# Nanobody variants at the loop and helix surface of ClpS

The nanobody covered a patch of ClpS where a loop carrying two aspartates runs into a helical surface rich in methionine and valine. The target, ATP-dependent Clp protease adapter protein ClpS, came from Candidatus Pelagibacteraceae. All structures and binding outcomes here were predicted by computation, and none came from an assay.

Target sequence: MKKKLDIIEKIKDQKKNKKPTLYKIIILNDDFTTMEFVVKILIMFLNKSKRQAVSLMTKVHNEGSAVCGLYAMDIAITIQKKIHNYSRINLQPLKCIIK

Starting nanobody: EVQLLESGGGEVQPGGSLRLSCAASGFFLGFGAMSWYRQAPGKQREWVSTIRHGGFTEYAESVKGRFTISRDNAKNTLYLQMSSLRAEDTAVYYCARNNKMRADVYDESDYDVWGQGTLVTVKP

Predicted complex (target, then binder):
């Protein structure tokens, strides 16, 4: 009886920990990826509105890169893999990095 | 269904003016560089003018001060206002799209969509 209550309390304490380390997903500029494709990626995989996506695409265009989201590491890795796979299928060399 | 369609060409006297239009369909022309090229009979196609993402404009030296490129994003249309026309401006005028993140606007091979062209004839 007390053993189950201790387990529940440990699970409850783990759920109260709200400080996951967050990592930046950064989109990098290149010579071949199209502007429309960058906007599409930002909407599809990084949950941006059209206005936000155009603004971030413009930043990548003007500055060479842009931070496009903050995520826990496992989520960031999943998003990076999805973006790279989708880009490869569409013959776009788009690269994003995690920092 | 990505298309560019030029219009507004015709015959004009030396010193006259024409306005060319280039209607885009199937894409938003505001997301890239748009250019005008021209080809006179028997000559290679040459760059005339570019408007870049963000609105910065550039012109070939031979047309600077006489031609004005502009873009109406709401109408998805590119324009070339030509004035002080000369016989050497006689050519088929093409509009073209270069929507790469790092566009080389002087390299024809970077442009992936071209219109069919509109003829401008400056009479002697």
């Amino acid at each position: 009886m007390k053993k189950k209550l201790d387990i529940i309390e440990k699970i409850k304490d783990q759920k109260k920990n709200k400080k996951p380390t967050l990592y930046k997903i950064i989109i990098l500029n290149d010579d071949f990826t199209t502007m429309e494709f960058v906007v599409k990626i930002l909407i599809m995989f990084l949950n941006k509105s059209k206005r936000q996506a155009v603004s971030l695409m413009t930043k990548v265009h003007n500055e060479g890169s842009a931070v496009c989201g903050l995520y826990a590491m496992d989520i960031a890795i999943t998003i990076q893999k999805k973006i790279h796979n989708y880009s490869r299928i569409n013959l776009q060399p788009l690269k994003c990095i995690i920092k | 269904e990505v298309q560019l369609l030029e219009s507004g060409g015709g015959e004009v006297q030396p010193g006259g003016s024409l306005r060319l239009s280039c209607a885009a369909s199937g894409f938003f022309l505001g997301f890239g560089a748009m250019s005008w090229y021209r080809q006179a009979p028997g000559k290679q196609r040459e760059w005339v003018s570019t408007i870049r993402h963000g609105g910065f404009t550039e012109y070939a030296e031979s047309v600077k001060g006489r031609f004005t490129i502009s873009r109406d994003n709401a109408k998805n249309t590119l324009y070339l206002q030509m004035s002080s026309l000369r016989a050497e401006d006689t050519a088929v005028y093409y509009c073209a799209r270069n929507n790469k993140m790092r566009a080389d606007v002087y390299d024809e091979s970077d442009y992936d969509v071209w219109g069919q062209g509109t003829l401008v004839t400056v009479k002697p």

Residues are numbered sequentially along each chain, not by an antibody scheme. On the target, the loop ran from Asn29 to Thr34, and the helices contributed Met35, Glu36, Val38, Val39, Val54, Met57, Thr58, Val60 and His61. A script chose the mutations, all in the binder. Each trial was compared with the parent sequence, meaning the best design up to that point.

## CDR3 at the acidic loop and CDR2 at the helices

Trial 1 made Arg102Tyr in CDR3. The arginine lay against target Asn29, Asp30 and Asp31 and formed a salt bridge with Asp31. By the model, the variant was far less likely to bind. It had no reliable placement on the target, but loss of the positive charge beside two aspartates was a plausible cause.

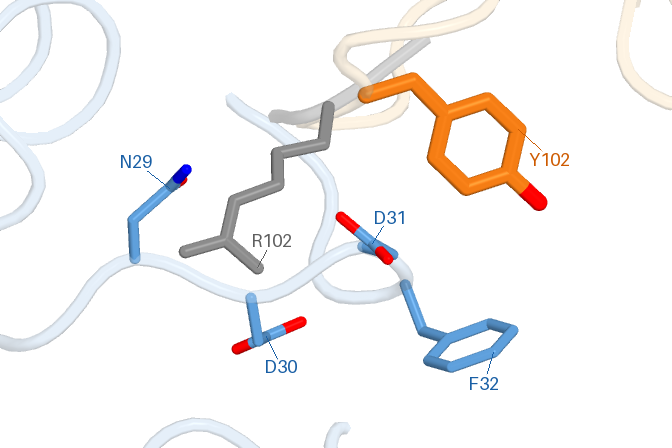
Arg102Tyr is shown with the old side chain in gray, the new one in orange, and target Asn29, Asp30, Asp31 and Phe32 in blue. The close-ups each come from a single predicted structure, whose polar contacts are dashed; only those that persist from model to model count as bonds in the text.

Trial 2 tested His53Thr in CDR2, where the histidine touched target Met35 and Thr58 and hydrogen-bonded to the latter. The modelled interface deteriorated. The threonine's contacts could not be assigned with confidence, though its short, branched side chain probably could not cover the surface that a ring reached.

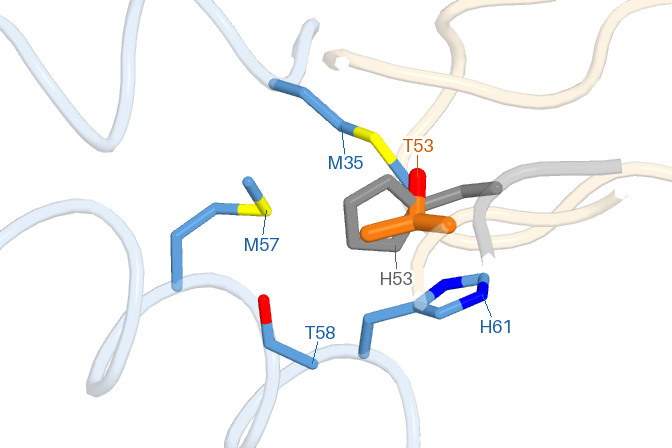
His53Thr is shown beside target Met35, Met57, Thr58 and His61.

In trial 3, Arg102Asp reversed the charge of the residue paired with target Asp31. Predicted binding became much less likely, and no dependable complex emerged. An aspartate here would be expected to forfeit the salt bridge and repel the target's Asp30 and Asp31.

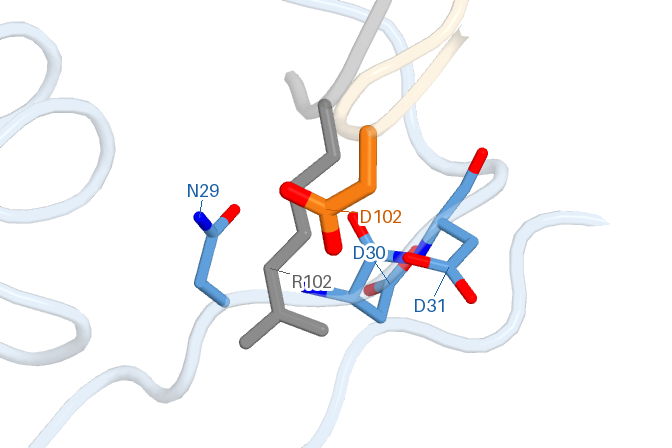
Arg102Asp is laid onto the earlier design's pose near target Asn29, Asp30 and Asp31.

## CDR3 where the loop meets the helix

Trial 4 introduced Lys100Asn at a lysine that only grazed the target from Asp31 through Met35. The modelled interface deteriorated sharply, leaving the binder's position uncertain. Such faint contacts did not explain the size of the loss. The lysine may have offered a useful charge near the acidic loop or supported the shape of CDR3.

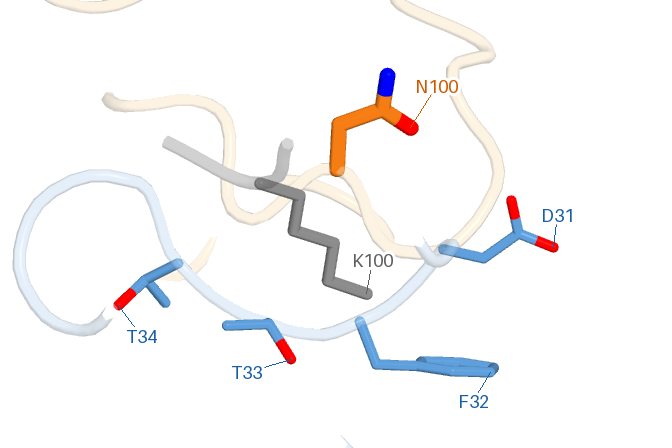
Lys100Asn is overlaid on the earlier design's pose with target Asp31, Phe32, Thr33 and Thr34.

Arg97Lys, in trial 5, changed a residue in marginal contact with target Glu36. This variant was less likely to bind, by the model, and could not be placed reliably. Since the charge was retained, arginine's reach or its hydrogen bonding at the base of CDR3 may have mattered.

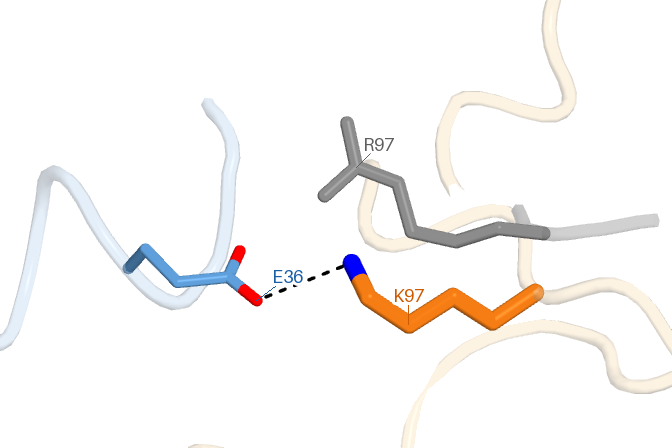
Arg97Lys is shown with target Glu36.

Trial 6 made Met101Thr. The methionine nestled among target Thr34, Met35, Val38, Met57, Val60 and His61, while its backbone hydrogen-bonded to His61 and to the backbone of Thr33. The model judged binding far less likely and gave no trustworthy arrangement. Threonine was probably too short and polar for this largely hydrophobic pocket.

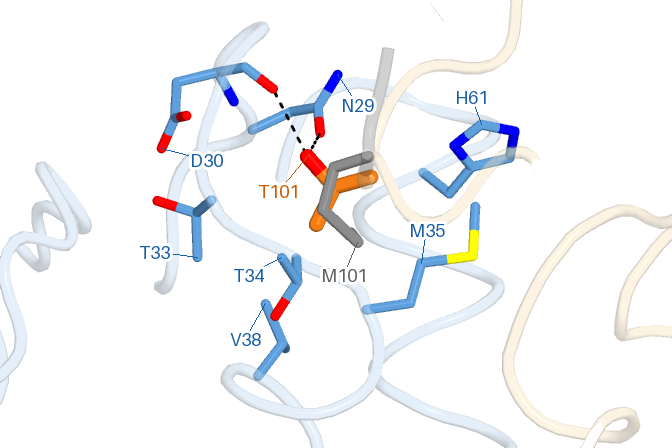
Met101Thr appears among target residues including Thr33, Thr34, Met35, Val38 and His61.

Trial 7 tested Asn99Pro. The asparagine rested on target Thr34, hydrogen-bonded to Glu36 and shared a backbone hydrogen bond with Met35. The modelled interface improved greatly, and the variant replaced the starting design as the parent sequence. Proline kept the Thr34 contact and the backbone bond but gave up the bond to Glu36. With no contact added at this position, the gain may have come from the ring holding CDR3 in a shape suited to the target.

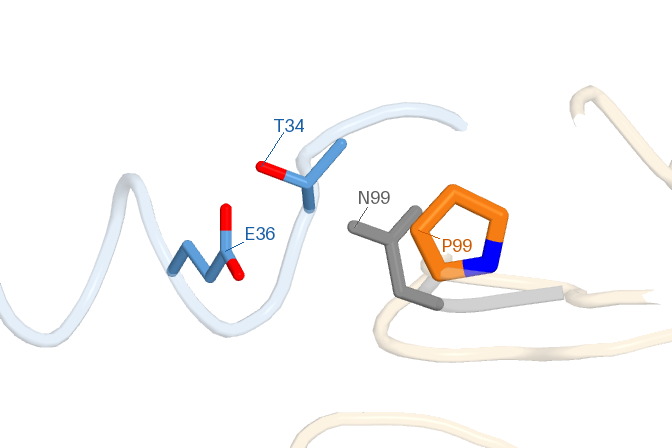
Asn99Pro is shown next to target Thr34 and Glu36.

## CDR2 and CDR1 on the helical face

In trial 8, His53Phe replaced the histidine that touched target Met35 and hydrogen-bonded to Thr58. The variant was more likely to bind, by the model, so Phe53 joined Pro99 in the parent sequence. Phenylalanine lost the hydrogen bond but lay against Met57 and His61 as well as Met35 and Thr58. Broader nonpolar coverage apparently suited this face better than the polar interaction had.

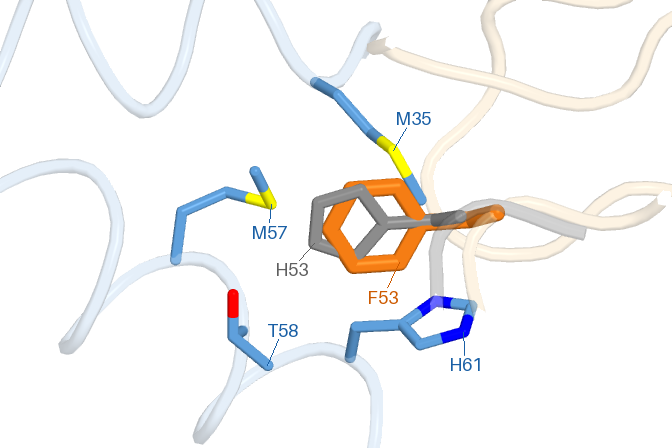
His53Phe is shown against target Met35, Met57, Thr58 and His61.

Trial 9 made Phe31Pro in CDR1, where the parent's ring sat on target Val39, Val54 and Met57. A large deterioration of the modelled interface followed, with no well-defined binding position. Proline likely left this hydrophobic patch uncovered and may also have bent CDR1.

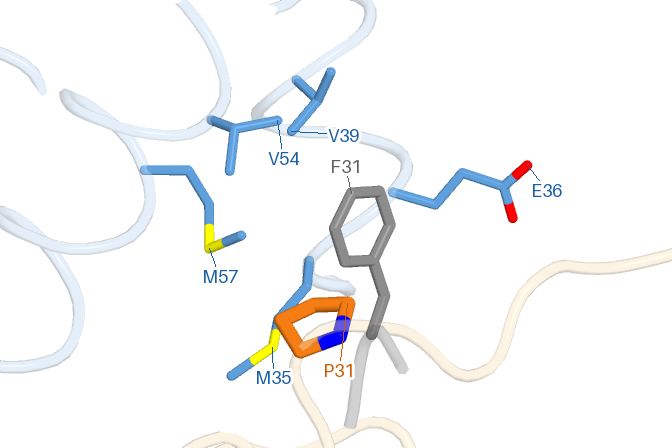
Phe31Pro is laid onto the earlier design's pose with target Met35, Glu36, Val39, Val54 and Met57.

## The centre of CDR3 along the loop and pocket

Trial 10 applied Arg102Tyr to the updated parent, whose arginine still lay along target Asn29 to Asp31 and formed the salt bridge. Once more, the model made binding far less likely. Tyrosine touched only Asp31, while binder Phe31 gained a contact with target Met35. The gains from Pro99 and Phe53 evidently did not make the charge pair dispensable.

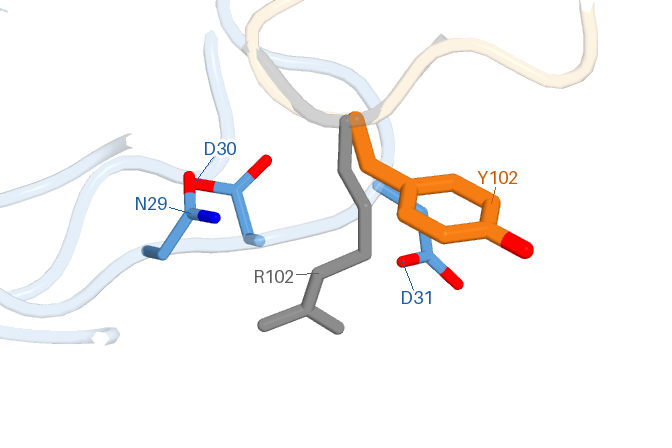
Arg102Tyr is shown beside target Asn29, Asp30 and Asp31.

Pro99Tyr, in trial 11, replaced the proline that rested on target Thr34 and bonded to the Met35 backbone. The modelled interface deteriorated severely, and the new contacts were too uncertain to read. Tyrosine may have both loosened the backbone and crowded the start of the target helix.

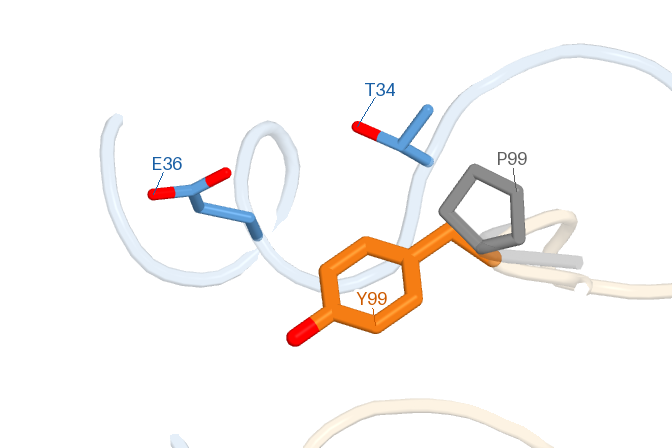
Pro99Tyr appears with target Thr34 and Glu36.

Trial 12 tested Met101His. In this parent, the methionine filled its pocket as before and also reached target Asn29. The variant was much less likely to bind, by the model, and had no convincing placement. A rigid, polar ring was probably a poor substitute for a flexible nonpolar chain among the target's methionines and valines.

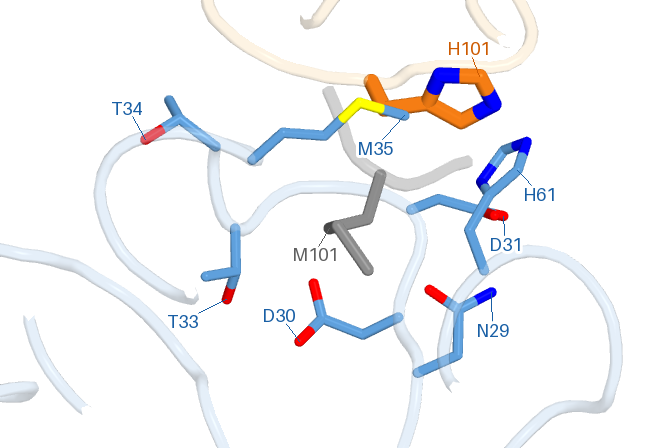
Met101His is shown among target residues including Asn29, Thr33, Thr34, Met35 and His61.

Trial 13 repeated Lys100Asn, with the lysine now lying against target Phe32. The modelled interface deteriorated, though less steeply than in trial 4. Asparagine kept the Phe32 contact and added a hydrogen bond to the backbone of target Asp31, and binder Phe31 picked up target Met35. The added contacts did not compensate, which was consistent with a role for positive charge near the acidic loop.

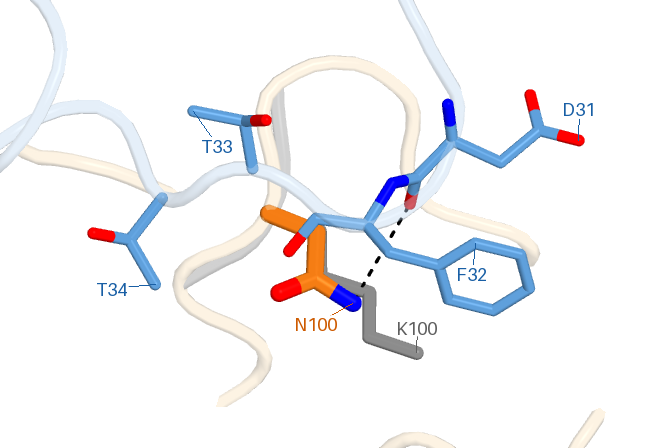
Lys100Asn is shown alongside target Asp31, Phe32, Thr33 and Thr34.

In trial 14, Pro99Ile put a branched side chain at the position touching target Thr34 and bonded to Met35. Binding became far less likely in the prediction. Isoleucine preserved both interactions, but binder Phe31 lost target Met57 and binder Met101 lost target Asn29. These changes elsewhere suggested that proline helped seat the surrounding interface in a way that hydrophobicity alone could not.

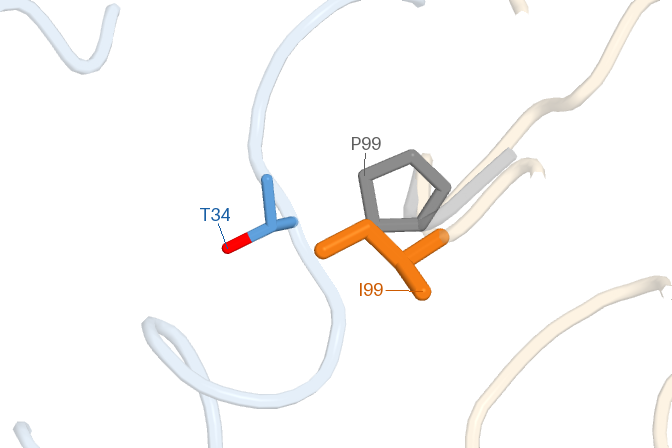
Pro99Ile is shown with target Thr34.

Trial 15 made Arg102Pro, removing the side chain that ran along target Asn29 and Asp30 and paired with Asp31. The modelled interface deteriorated greatly, and the complex was poorly defined. Like tyrosine and aspartate, proline could not supply the salt bridge, and it may have strained the loop as well.

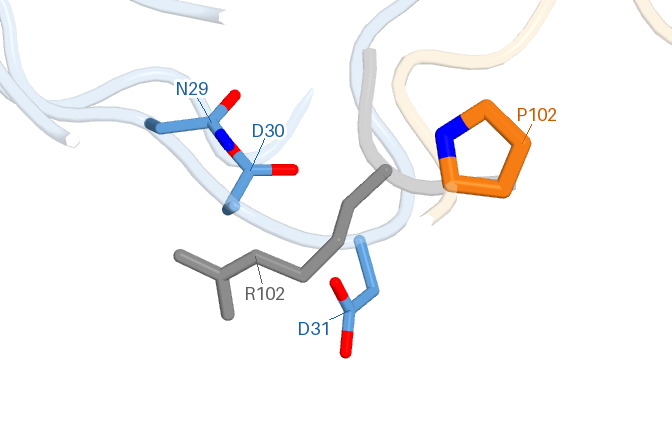
Arg102Pro appears near target Asn29, Asp30 and Asp31.

Met101Gly, in trial 16, removed the side chain from the pocket lined by target Met35, Val38, Met57, Val60 and His61. By the model, this variant was far less likely to bind. No reliable bound structure resulted. Glycine presumably left the pocket empty and made the hydrogen-bonding backbone more mobile.

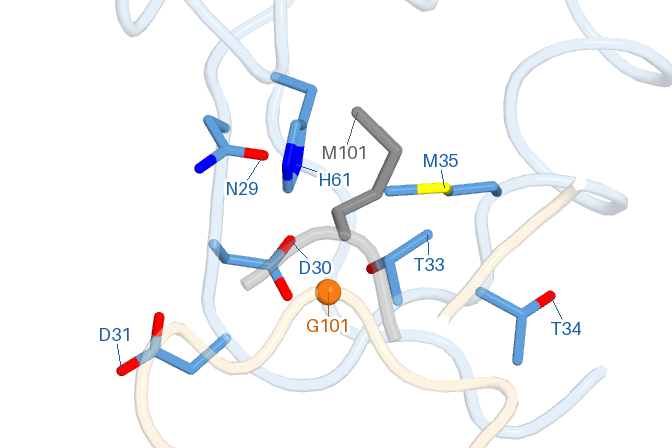
Met101Gly is shown with target residues including Thr33, Thr34, Met35 and His61.

Trial 17 tested Met101Leu at the same pocket, where methionine also touched target Asn29 and Thr34. The modelled interface deteriorated, although less than with the other replacements here. Leucine kept the backbone hydrogen bonds to target Thr33 and His61 and all the packing except that on Thr34. Its hydrophobic character seemed to suit the site, but its branched shape probably fitted less closely.

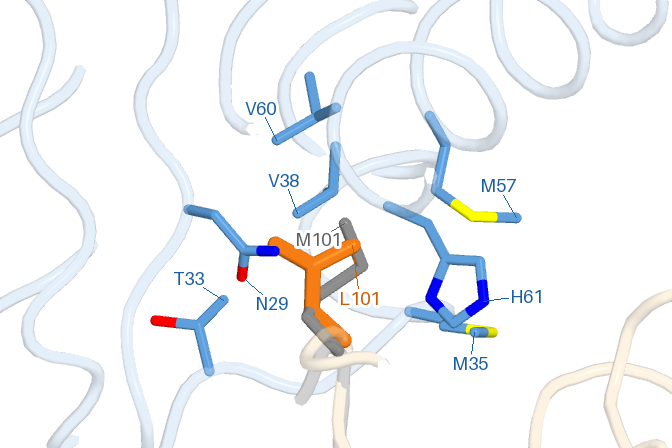
Met101Leu is shown amid target Asn29, Thr33, Met35, Val38, Met57, Val60 and His61.

## The rim of the interface

Trial 18 introduced Asp104Arg at a CDR3 position with no consistent target contact. The model rated the variant more likely to bind, and it became the parent sequence. Arginine only brushed target Phe32, so direct contact explained little. Exchanging a negative charge for a positive one may have improved longer-range attraction to the acidic loop.

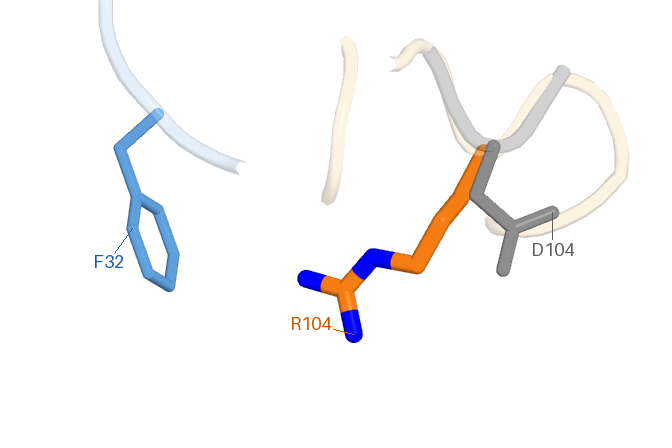
Asp104Arg is shown near target Phe32.

In trial 19, Gly32Ala added a methyl group to a CDR1 residue that lightly touched target Met35. The modelled interface deteriorated sharply. Alanine made the same faint contact, so the contacts did not account for the result. CDR1 may have needed a backbone conformation or a tight space that favored glycine.

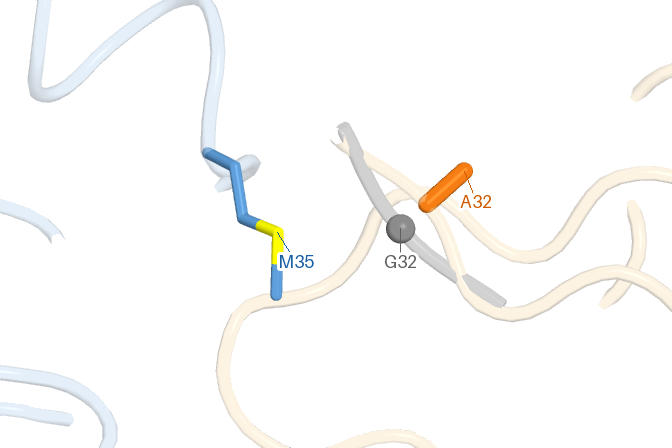
Gly32Ala is shown beside target Met35.

## The interface as a whole

The best design carried Asn99Pro, His53Phe and Asp104Arg. By the model, it was far more likely to bind than the starting nanobody, and its interface was predicted with confidence.

Final sequence: EVQLLESGGGEVQPGGSLRLSCAASGFFLGFGAMSWYRQAPGKQREWVSTIRFGGFTEYAESVKGRFTISRDNAKNTLYLQMSSLRAEDTAVYYCARNPKMRARVYDESDYDVWGQGTLVTVKP

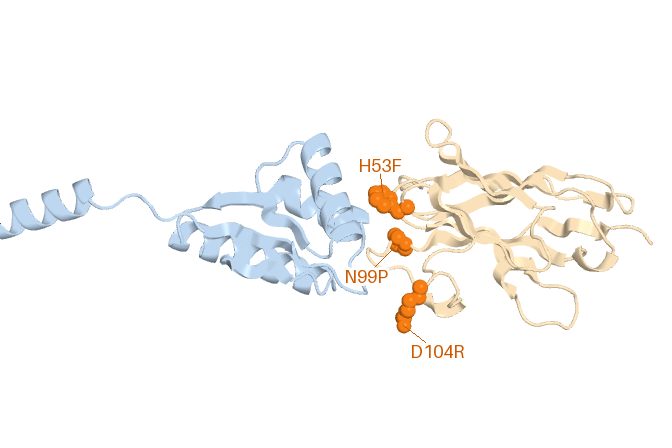
The whole final complex is shown with the target in pale blue, the binder in pale orange, and the side chains that differ from the start as orange spheres.

The predictions favored a binder anchored by CDR3. Met101 filled the hydrophobic pocket while its backbone bonded to target Thr33 and His61, and Arg102 paired with target Asp31. Pro99 rested on target Thr34 and probably held the binder's loop in shape. On the helical face, the predictions favored aromatic, nonpolar side chains, with binder Phe31 over target Glu36, Val39, Val54 and Met57, and binder Phe53 over target Met35, Met57, Thr58 and His61. Near the acidic loop they preferred positive residues at binder positions 100 and 104.

The binder changes to avoid, by the model, were losing the arginine at 102, putting a small or polar residue at 101, replacing the proline at 99, and removing the aromatic ring at 31 or 53. Even the conservative Met101Leu carried a predicted cost. So did Arg97Lys and, far more so, Gly32Ala, so the predictions also favored keeping Arg97 and Gly32 despite their scant contact with ClpS.